# Side-chain preferences of a nanobody against a MarR-type protein

An arginine on one helix of the target, an HTH MarR-type domain-containing protein from Oceanospirillaceae, meets the starting nanobody in two ways: it pairs with aspartates from CDR1 and CDR2, and it lies against a leucine from CDR3.

The target sequence is: MNHDANPGFLFADIGRLMRQRFQQQLDHSELTYAQARALIYISRYPGSRQVELAELMEIQPITLARLIDLLQQQQLVERRADPRDRRAYRLHTTAAAQNPLQQIRQIGAGIYEQMMDGLDARQRDELASSLVQIRSNLSGSQTPASTHPEPQPI

The starting nanobody is: QVQLVESGGGLVQPGGSLRLSCAASGFIDGIDQVAWFRQAPGKEREGVSWLNLDVSRTTYVDSVKDRFTISRHNANNTVYLQMNMLKPEDTAIYYCAAERLLLILGVPLFREYWGQGTQVTVSS

The two are predicted to dock like this:
């Protein structure tokens, strides 16, 4: 019981529960959670090199390569040769990906609302503020006004 | 909270042009996609155009490709839909929608925001 109230254990449990619910809502889809996640990242960062995308997703390059193979077999993504480096490919979604991406977005939006159920606007604002502070603490001294992109909001 | 307000709709003759505006206010940091949807009388809402803000990629449904252009003006947090060569079948209520991708603990969650819509009528 004390471990459930610890913020560190709560973050881990919440993460696991969000992934589990996402996977459950994909049960009628041809996509696994990992494939859906990769498709979202490719859609968000079109034209990325495979190694760059693997780093953003925090997965091994070989794992991403297999996910891209599966998504390409389903005609949802395509590899385009990088004109500046013939050993590299740039990743793009296809037109066929639009309906699956909309479904994935709807699942993610539904989980967000379920997660926040029972929290009023003040509580949601306080949670967001606390999470932003925690993220800043973990980012350390790399947050000064600089040429770096702004962090994504929670 | 994010608020989206559409404007620029109206009555126009076939072949004419209109420019729709979607002005965003509130906490807009992290909005990473803006889209235009439309709903004609008796039909379901359908997507028209998408703008991925961080990478400036645009996408269009085939029926409006080469006639419509989505763009952003950063100084006023406004996204535009320029509509040229308008046809009667373009008659609909046009909605602006915005999406924030939330990567919470590595899980891609989404928050969607919608405007109230603006009417476009191409010669009745």
């Amino acid at each position: 019981m004390n471990h459930d109230a610890n913020p560190g254990f709560l973050f881990a449990d919440i993460g696991r529960l969000m992934r589990q619910r996402f996977q459950q809502q994909l049960d009628h889809s041809e996509l696994t959670y990992a494939q859906a996640r990769a498709l979202i990242y490719i859609s968000r960062y079109p034209g990325s090199r495979q190694v760059e995308l693997a780093e953003l997703m925090e997965i091994q390059p070989i794992t991403l390569a297999r996910l891209i193979d599966l998504l390409q077999q389903q005609q949802l993504v395509e590899r385009r040769a990088d004109p500046r480096d013939r050993r590299a490919y740039r990743l793009h979604t296809t037109a066929a990906a639009q309906n699956p991406l909309q479904q994935i977005r709807q699942i993610g939006a539904g989980i967000y609302e379920q997660m926040m159920d029972g929290l009023d606007a003040r509580q949601r604002d306080e949670l967001a503020s606390s999470l932003v502070q925690i993220r800043s603490n973990l980012s350390g001294s790399q947050t000064p006004a600089s040429t770096h992109p702004e962090p994504q909001p929670i | 909270q994010v608020q989206l307000v559409e404007s620029g709709g109206g009555l126009v003759q076939p072949g004419g042009s209109l420019r729709l505006s979607c002005a965003a206010s509130g906490f807009i940091d992290g909005i990473d996609q803006v889209a235009w949807f439309r709903q004609a009388p008796g039909k379901e809402r359908e997507g028209v155009s998408w703008l991925n803000l961080d990478v400036s990629r645009t996408t269009y449904v085939d029926s409006v490709k080469d006639r419509f252009t989505i763009s952003r003006h950063n100084a006023n947090n406004t996204v535009y839909l320029q509509m040229n060569m308008l046809k009667p079948e373009d008659t609909a209520i046009y909605y602006c929608a915005a999406e924030r991708l939330l990567l919470i603990l590595g899980v891609p969650l989404f928050r969607e925001y919608w405007g109230q819509g603006t009417q476009v009528t191409v010669s009745s």

Residues are numbered sequentially along each chain, not by an antibody scheme, and all substitutions are in the binder. Structures and effects alike are computed by comparing modelled interfaces, not measured. Each candidate is built on the current lead, initially the starting nanobody, and judged against it.

## 1. Pro108Leu

Introducing Pro108Leu is predicted to lower binding, so proline stays. This CDR3 residue rests against target Arg37, whereas the leucine variant cannot be placed reliably. The proline ring may hold the loop in a shape that fits the site.

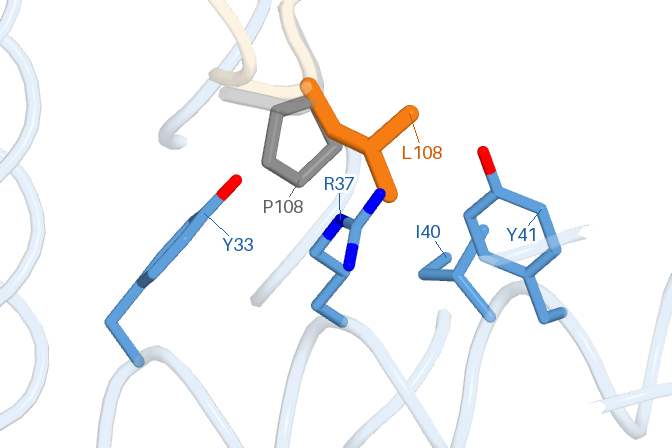
Pro108Leu beside target Tyr33, Arg37, Ile40 and Tyr41, with the old side chain gray, the new one orange and target residues blue. In every panel, a dashed line is a polar contact in that particular model; the text goes by what most predictions agree on, which may be fewer bonds.

## 2. Asp54Gln/Phe110Asp

By the model's reckoning, Asp54Gln/Phe110Asp binds more weakly than the current lead, and it is set aside. Asp54 in CDR2 forms a salt bridge with target Arg44, while Phe110 in CDR3 touches target Ile40, Arg105, Gly108 and Ala109. The variant has no dependable pose. Losing the charge pair or burying a carboxylate in place of the ring could each be responsible.

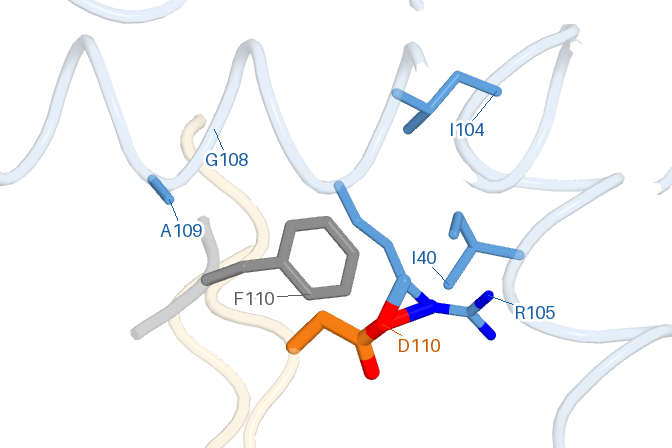
Phe110Asp among target Ile40, Arg105, Gly108 and Ala109.

## 3. Asn52Tyr/Phe110Leu

The predicted change in binding for Asn52Tyr/Phe110Leu is a decrease, and neither substitution is kept. Asn52 in CDR2 only grazes target Ser43 in the lead, and the variant's placement is uncertain. Leucine may underfill the space that Phe110 occupies, or tyrosine may crowd CDR2.

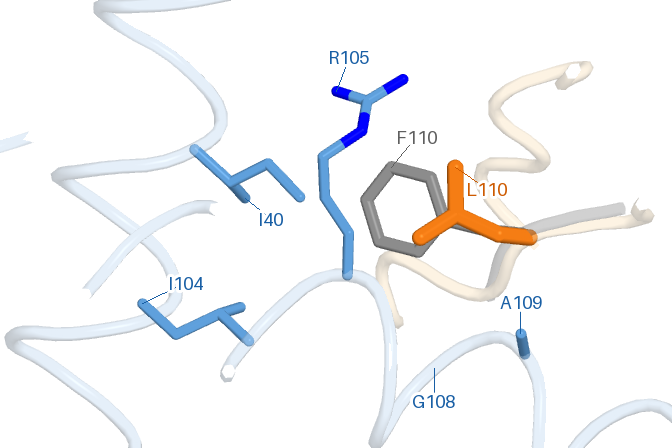
Phe110Leu among target Ile40, Arg105, Gly108 and Ala109.

## 4. Glu112Tyr

When it comes to Glu112Tyr, predicted binding improves, and this candidate becomes the current lead. The CDR3 glutamate has no stable partner, but tyrosine lies against target Ala109, plausibly covering a small nonpolar patch. Binder Trp50 also gains contact with target Gln102, and binder Val107 with target Phe22 and Tyr33.

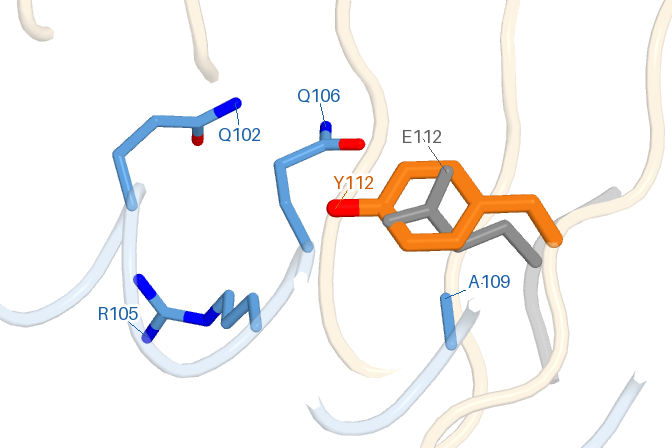
Glu112Tyr near target Gln102, Arg105, Gln106 and Ala109.

## 5. Leu101Trp/Tyr112Trp

If Leu101Trp/Tyr112Trp is introduced, the variant is expected roughly to match the current lead, which is retained. In CDR3, Leu101 touches target Arg44, and tryptophan extends this to Ile40 and Tyr41. However, binder Trp112 hardly reaches target Ala109, and binder Trp50 loses target Gln102. Gains and losses may cancel.

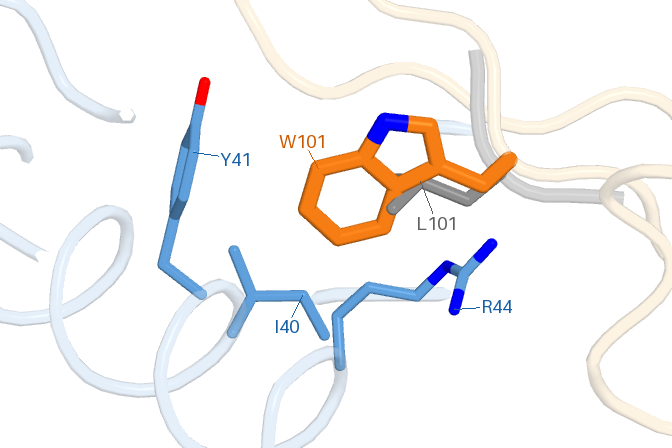
Leu101Trp beside target Ile40, Tyr41 and Arg44.

## 6. Gly106Phe

With Gly106Phe, the nanobody is predicted to grip the target far less well, so glycine remains. Its backbone, in CDR3, hydrogen-bonds to target Arg37, whereas no reliable arrangement emerges with phenylalanine. This close approach probably needs glycine's small size or conformational freedom.

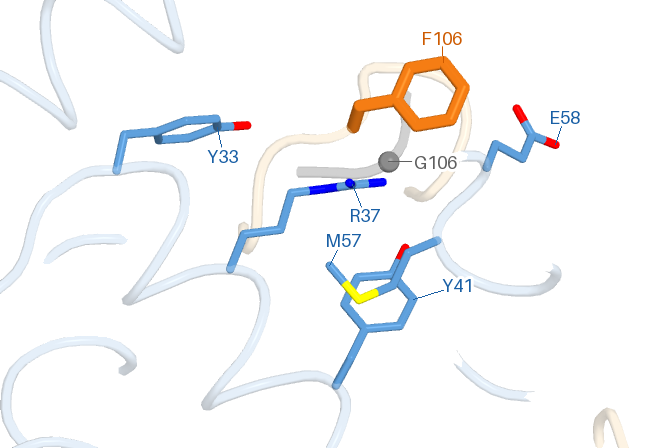
Gly106Phe near target Tyr33, Arg37, Tyr41, Met57 and Glu58.

## 7. Arg100Met/Arg111Tyr

Introducing Arg100Met/Arg111Tyr into CDR3 lowers computed binding, and the pair is dropped. Position 100 has no persistent target contact in either form. Tyr111 preserves the packing of Arg111 against target Tyr112 and removes a positive charge close to target Arg124. That looks favorable, so the contacts do not explain the loss.

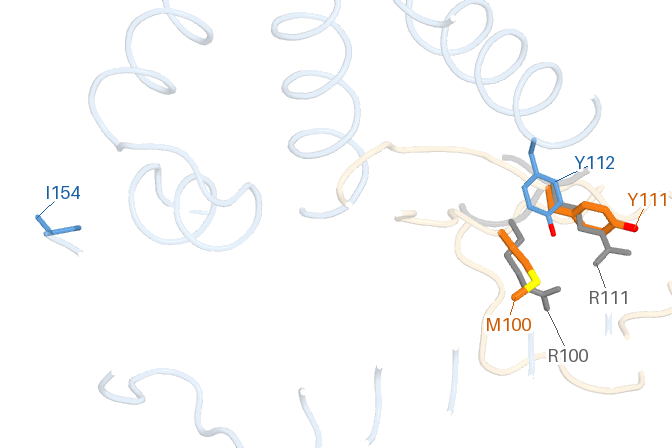
Arg100Met/Arg111Tyr with target Tyr112 and Ile154.

## 8. Gln33Asn/Arg57Tyr

The model rates Gln33Asn/Arg57Tyr a far stronger binder, making it the current lead. Position 33 in CDR1 only brushes target Arg105, before and after. In CDR2, Arg57 skims target Thr93 and Gln98, whereas tyrosine settles against target Pro46 and His92, whose rings suit an aromatic partner.

Binder Asp32 gains packing against target Arg44, and framework Phe37 and Gly47 engage target Gln102. Binder Trp50 and Glu99 lose packing against target Gln102 and Arg105, respectively. Tyrosine seems the likelier contributor, but neither substitution is tested alone.

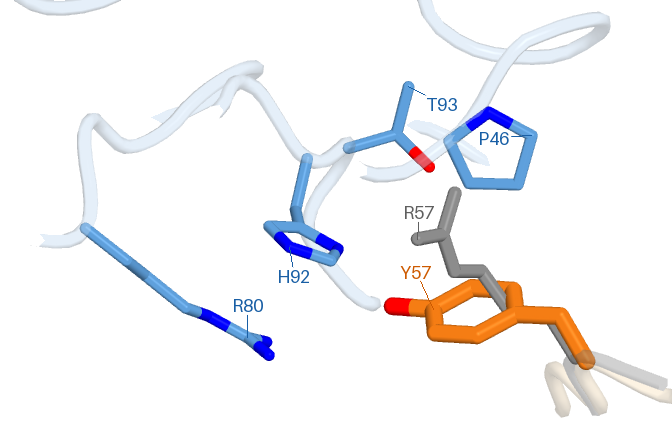
Arg57Tyr near target Pro46, Arg80, His92 and Thr93, with the old binder laid onto the new pose.

## 9. Val34Met

For Val34Met, the predicted change in binding is negligible, and valine is retained. Neither residue at this CDR1 position holds a target contact. Elsewhere, binder Tyr57 gains a hydrogen bond to target Arg80, while binder Leu105 and Val107 lose target Phe11 and Tyr33, respectively.

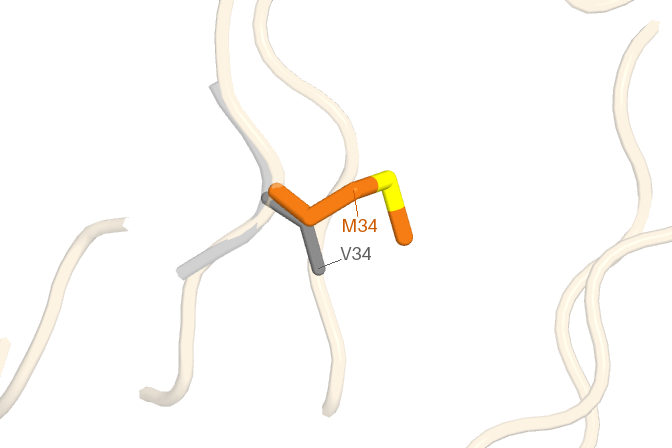
Val34Met, with no target residue close enough to draw.

## 10. Trp50Tyr/Leu102Val

As for Trp50Tyr/Leu102Val, modelled binding worsens, and the lead stands. Valine maintains the CDR3 leucine's contact with target Tyr112. In CDR2, Trp50 lies against target Gln98, but the smaller tyrosine merely grazes target Arg105. The framework contacts with target Gln102 disappear, as does the hydrogen bond from binder Asn52 to the backbone of target Arg44. The larger ring may help seat this flank, although the valine could also matter.

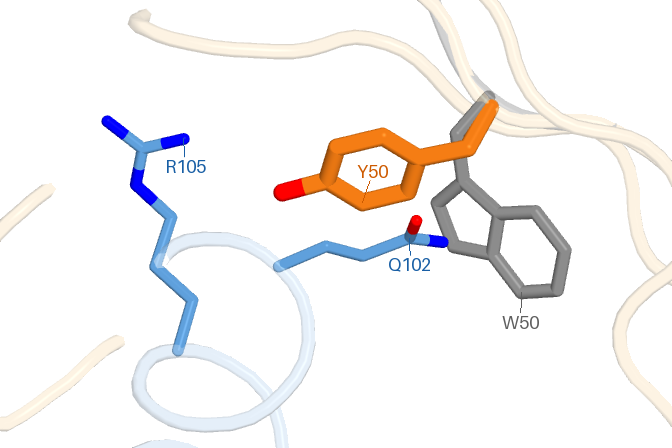
Trp50Tyr near target Gln102 and Arg105, with the old binder laid onto the new pose.

## 11. Glu99Asp/Leu103Phe

If Glu99Asp/Leu103Phe is made in CDR3, the current lead is expected to remain the better binder, so it is kept. Aspartate preserves the salt bridge to target Arg105, and phenylalanine adds target Ile40 and Tyr45 to leucine's contact with Tyr41.

The pose shifts, however. Binder Asn33, Trp50 and Tyr57 find new contacts, but binder Asp32 loses its salt bridge and packing with target Arg44, and binder Phe37 leaves target Gln102. Local gains apparently fail to repay these losses.

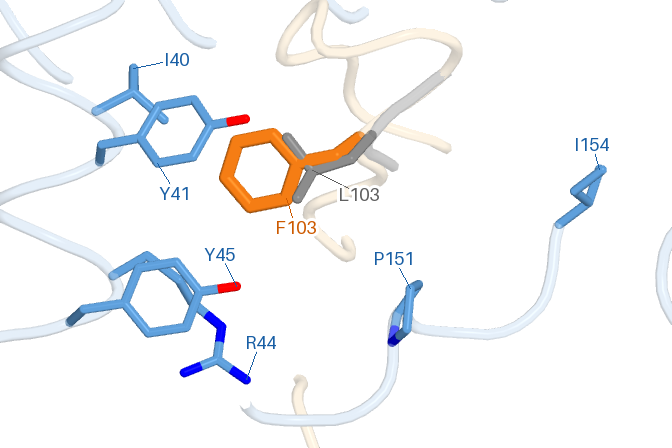
Leu103Phe near target Ile40, Tyr41, Arg44 and Tyr45.

## 12. Leu109Val

With Leu109Val, the predicted grip is much weaker, and leucine stays. This CDR3 residue reaches target Met18, Phe22, Gly108, Ile111 and Tyr112, of which valine retains only Ile111 and Tyr112. Contacts also rearrange elsewhere, with the framework losing target Gln102. The shorter side chain probably leaves a hydrophobic pocket partly empty.

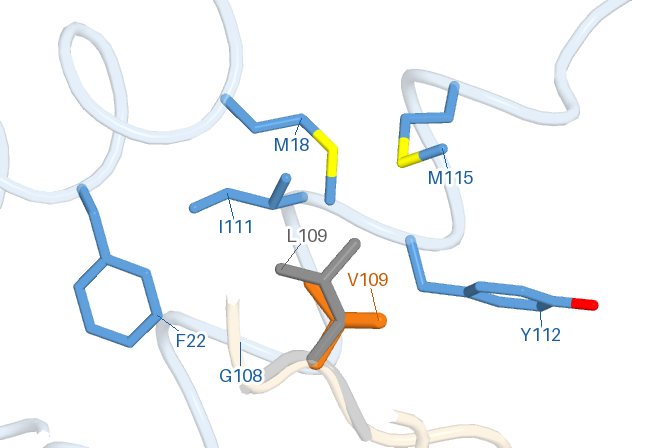
Leu109Val among target Met18, Phe22, Gly108, Ile111, Tyr112 and Met115.

## 13. Leu109Arg

Introducing Leu109Arg is predicted to reduce binding sharply, and it is not adopted. The leucine's well-defined packing gives way to an uncertain pose. Arginine has the length that valine lacks, but would carry charge into nonpolar surroundings. Together, the two variants suggest that the pocket needs both reach and hydrophobicity.

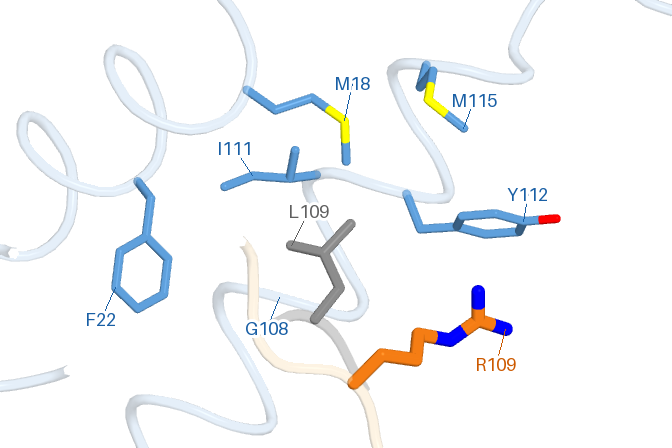
Leu109Arg among target Met18, Phe22, Gly108, Ile111, Tyr112 and Met115.

## 14. Thr58Pro

By the model's estimate, Thr58Pro is a stronger binder, and it becomes the current lead. Neither residue at this CDR2 position engages the target consistently. Binder Asn52 gains contact with target Pro46, while binder Phe110 loses a backbone hydrogen bond to target Gly108. These contacts do not clearly explain the gain, though proline may stiffen the backbone beside binder Tyr57.

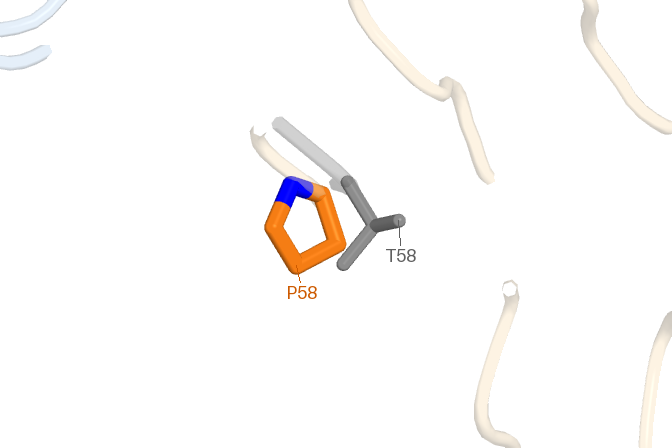
Thr58Pro, with no target residue close enough to draw.

## 15. Asp54Tyr

The computed effect of Asp54Tyr is a large decrease in binding, so aspartate is kept. Tyrosine lies against target Arg44 and Tyr45 but gives up the salt bridge to Arg44. Binder Asn52 gains a hydrogen bond to the backbone of target Ser43, while binder Tyr57 loses one to target His92 and binder Thr59 loses packing against target Gln98. Aromatic contact seems a poor replacement for charge pairing here.

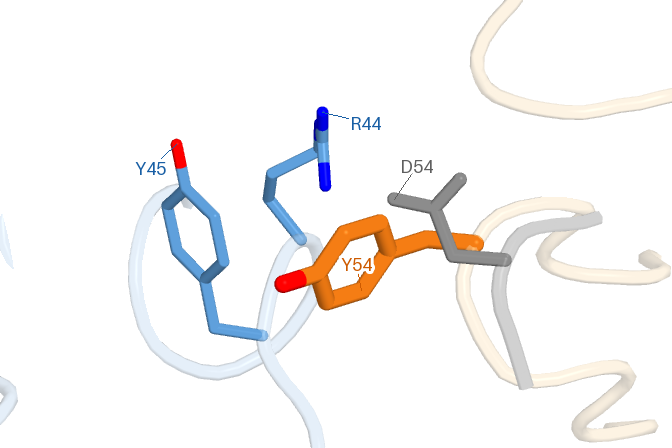
Asp54Tyr beside target Arg44 and Tyr45.

## 16. Asp32Glu/Tyr112Glu

In the case of Asp32Glu/Tyr112Glu, predicted binding becomes far worse, and the lead is unchanged. Glu32 in CDR1 preserves aspartate's salt bridge and packing with target Arg44. Binder Glu112 still touches target Ala109 but lacks tyrosine's contact with target Arg105, and binder Thr59 loses its hydrogen bond to target Gln98. Removing the ring probably contributes, consistent with candidate 4, although Glu32 may share responsibility.

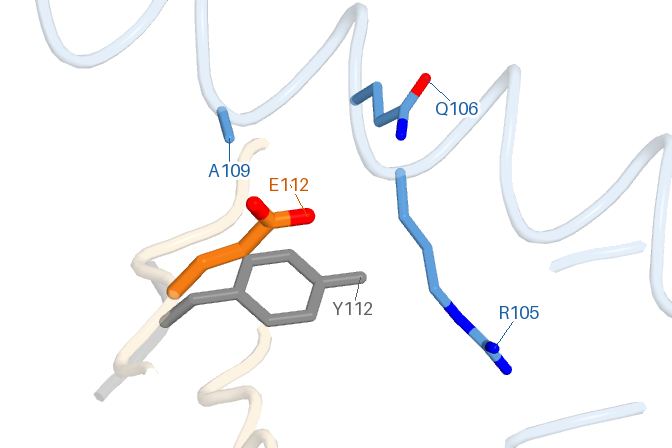
Tyr112Glu near target Arg105, Gln106 and Ala109.

## What the target favors

The best design is candidate 14, which carries Gln33Asn/Arg57Tyr/Thr58Pro/Glu112Tyr. Its interface is modelled with confidence, and it is predicted to bind far better than the starting nanobody.

Its sequence is: QVQLVESGGGLVQPGGSLRLSCAASGFIDGIDNVAWFRQAPGKEREGVSWLNLDVSYPTYVDSVKDRFTISRHNANNTVYLQMNMLKPEDTAIYYCAAERLLLILGVPLFRYYWGQGTQVTVSS

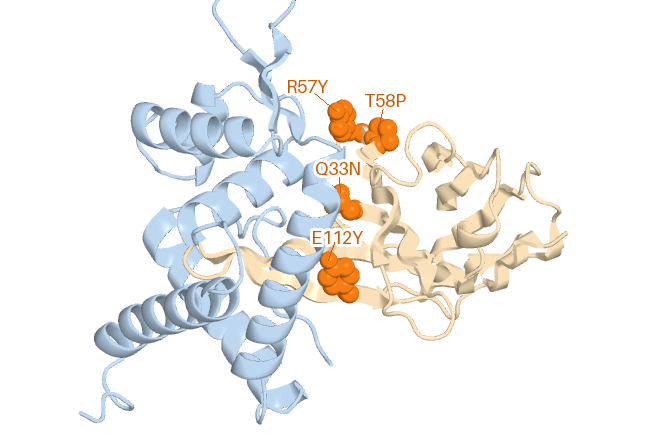
The final complex, with the target pale blue, the binder pale orange and side chains that differ from the start as orange spheres.

The predictions favor a hydrophobic CDR3, with leucine at binder position 109 filling the pocket around target Met18, Phe22 and Ile111. Binder Gly106 and Pro108 are preferred beside target Arg37. Binder Phe110 and Trp50 also appear worth preserving, although that evidence comes from paired substitutions. Around this core, binder Asp32 and Asp54 pair with target Arg44, and binder Glu99 with target Arg105.

Predicted gains come at binder positions that previously make little contact: tyrosine at 112 against target Ala109, proline at 58 and, together with Asn33, tyrosine at 57 against target Pro46 and His92. The predictions disfavor bulk at binder position 106, a shorter or charged residue at 109, and extra aromatic packing that costs a salt bridge to target Arg44.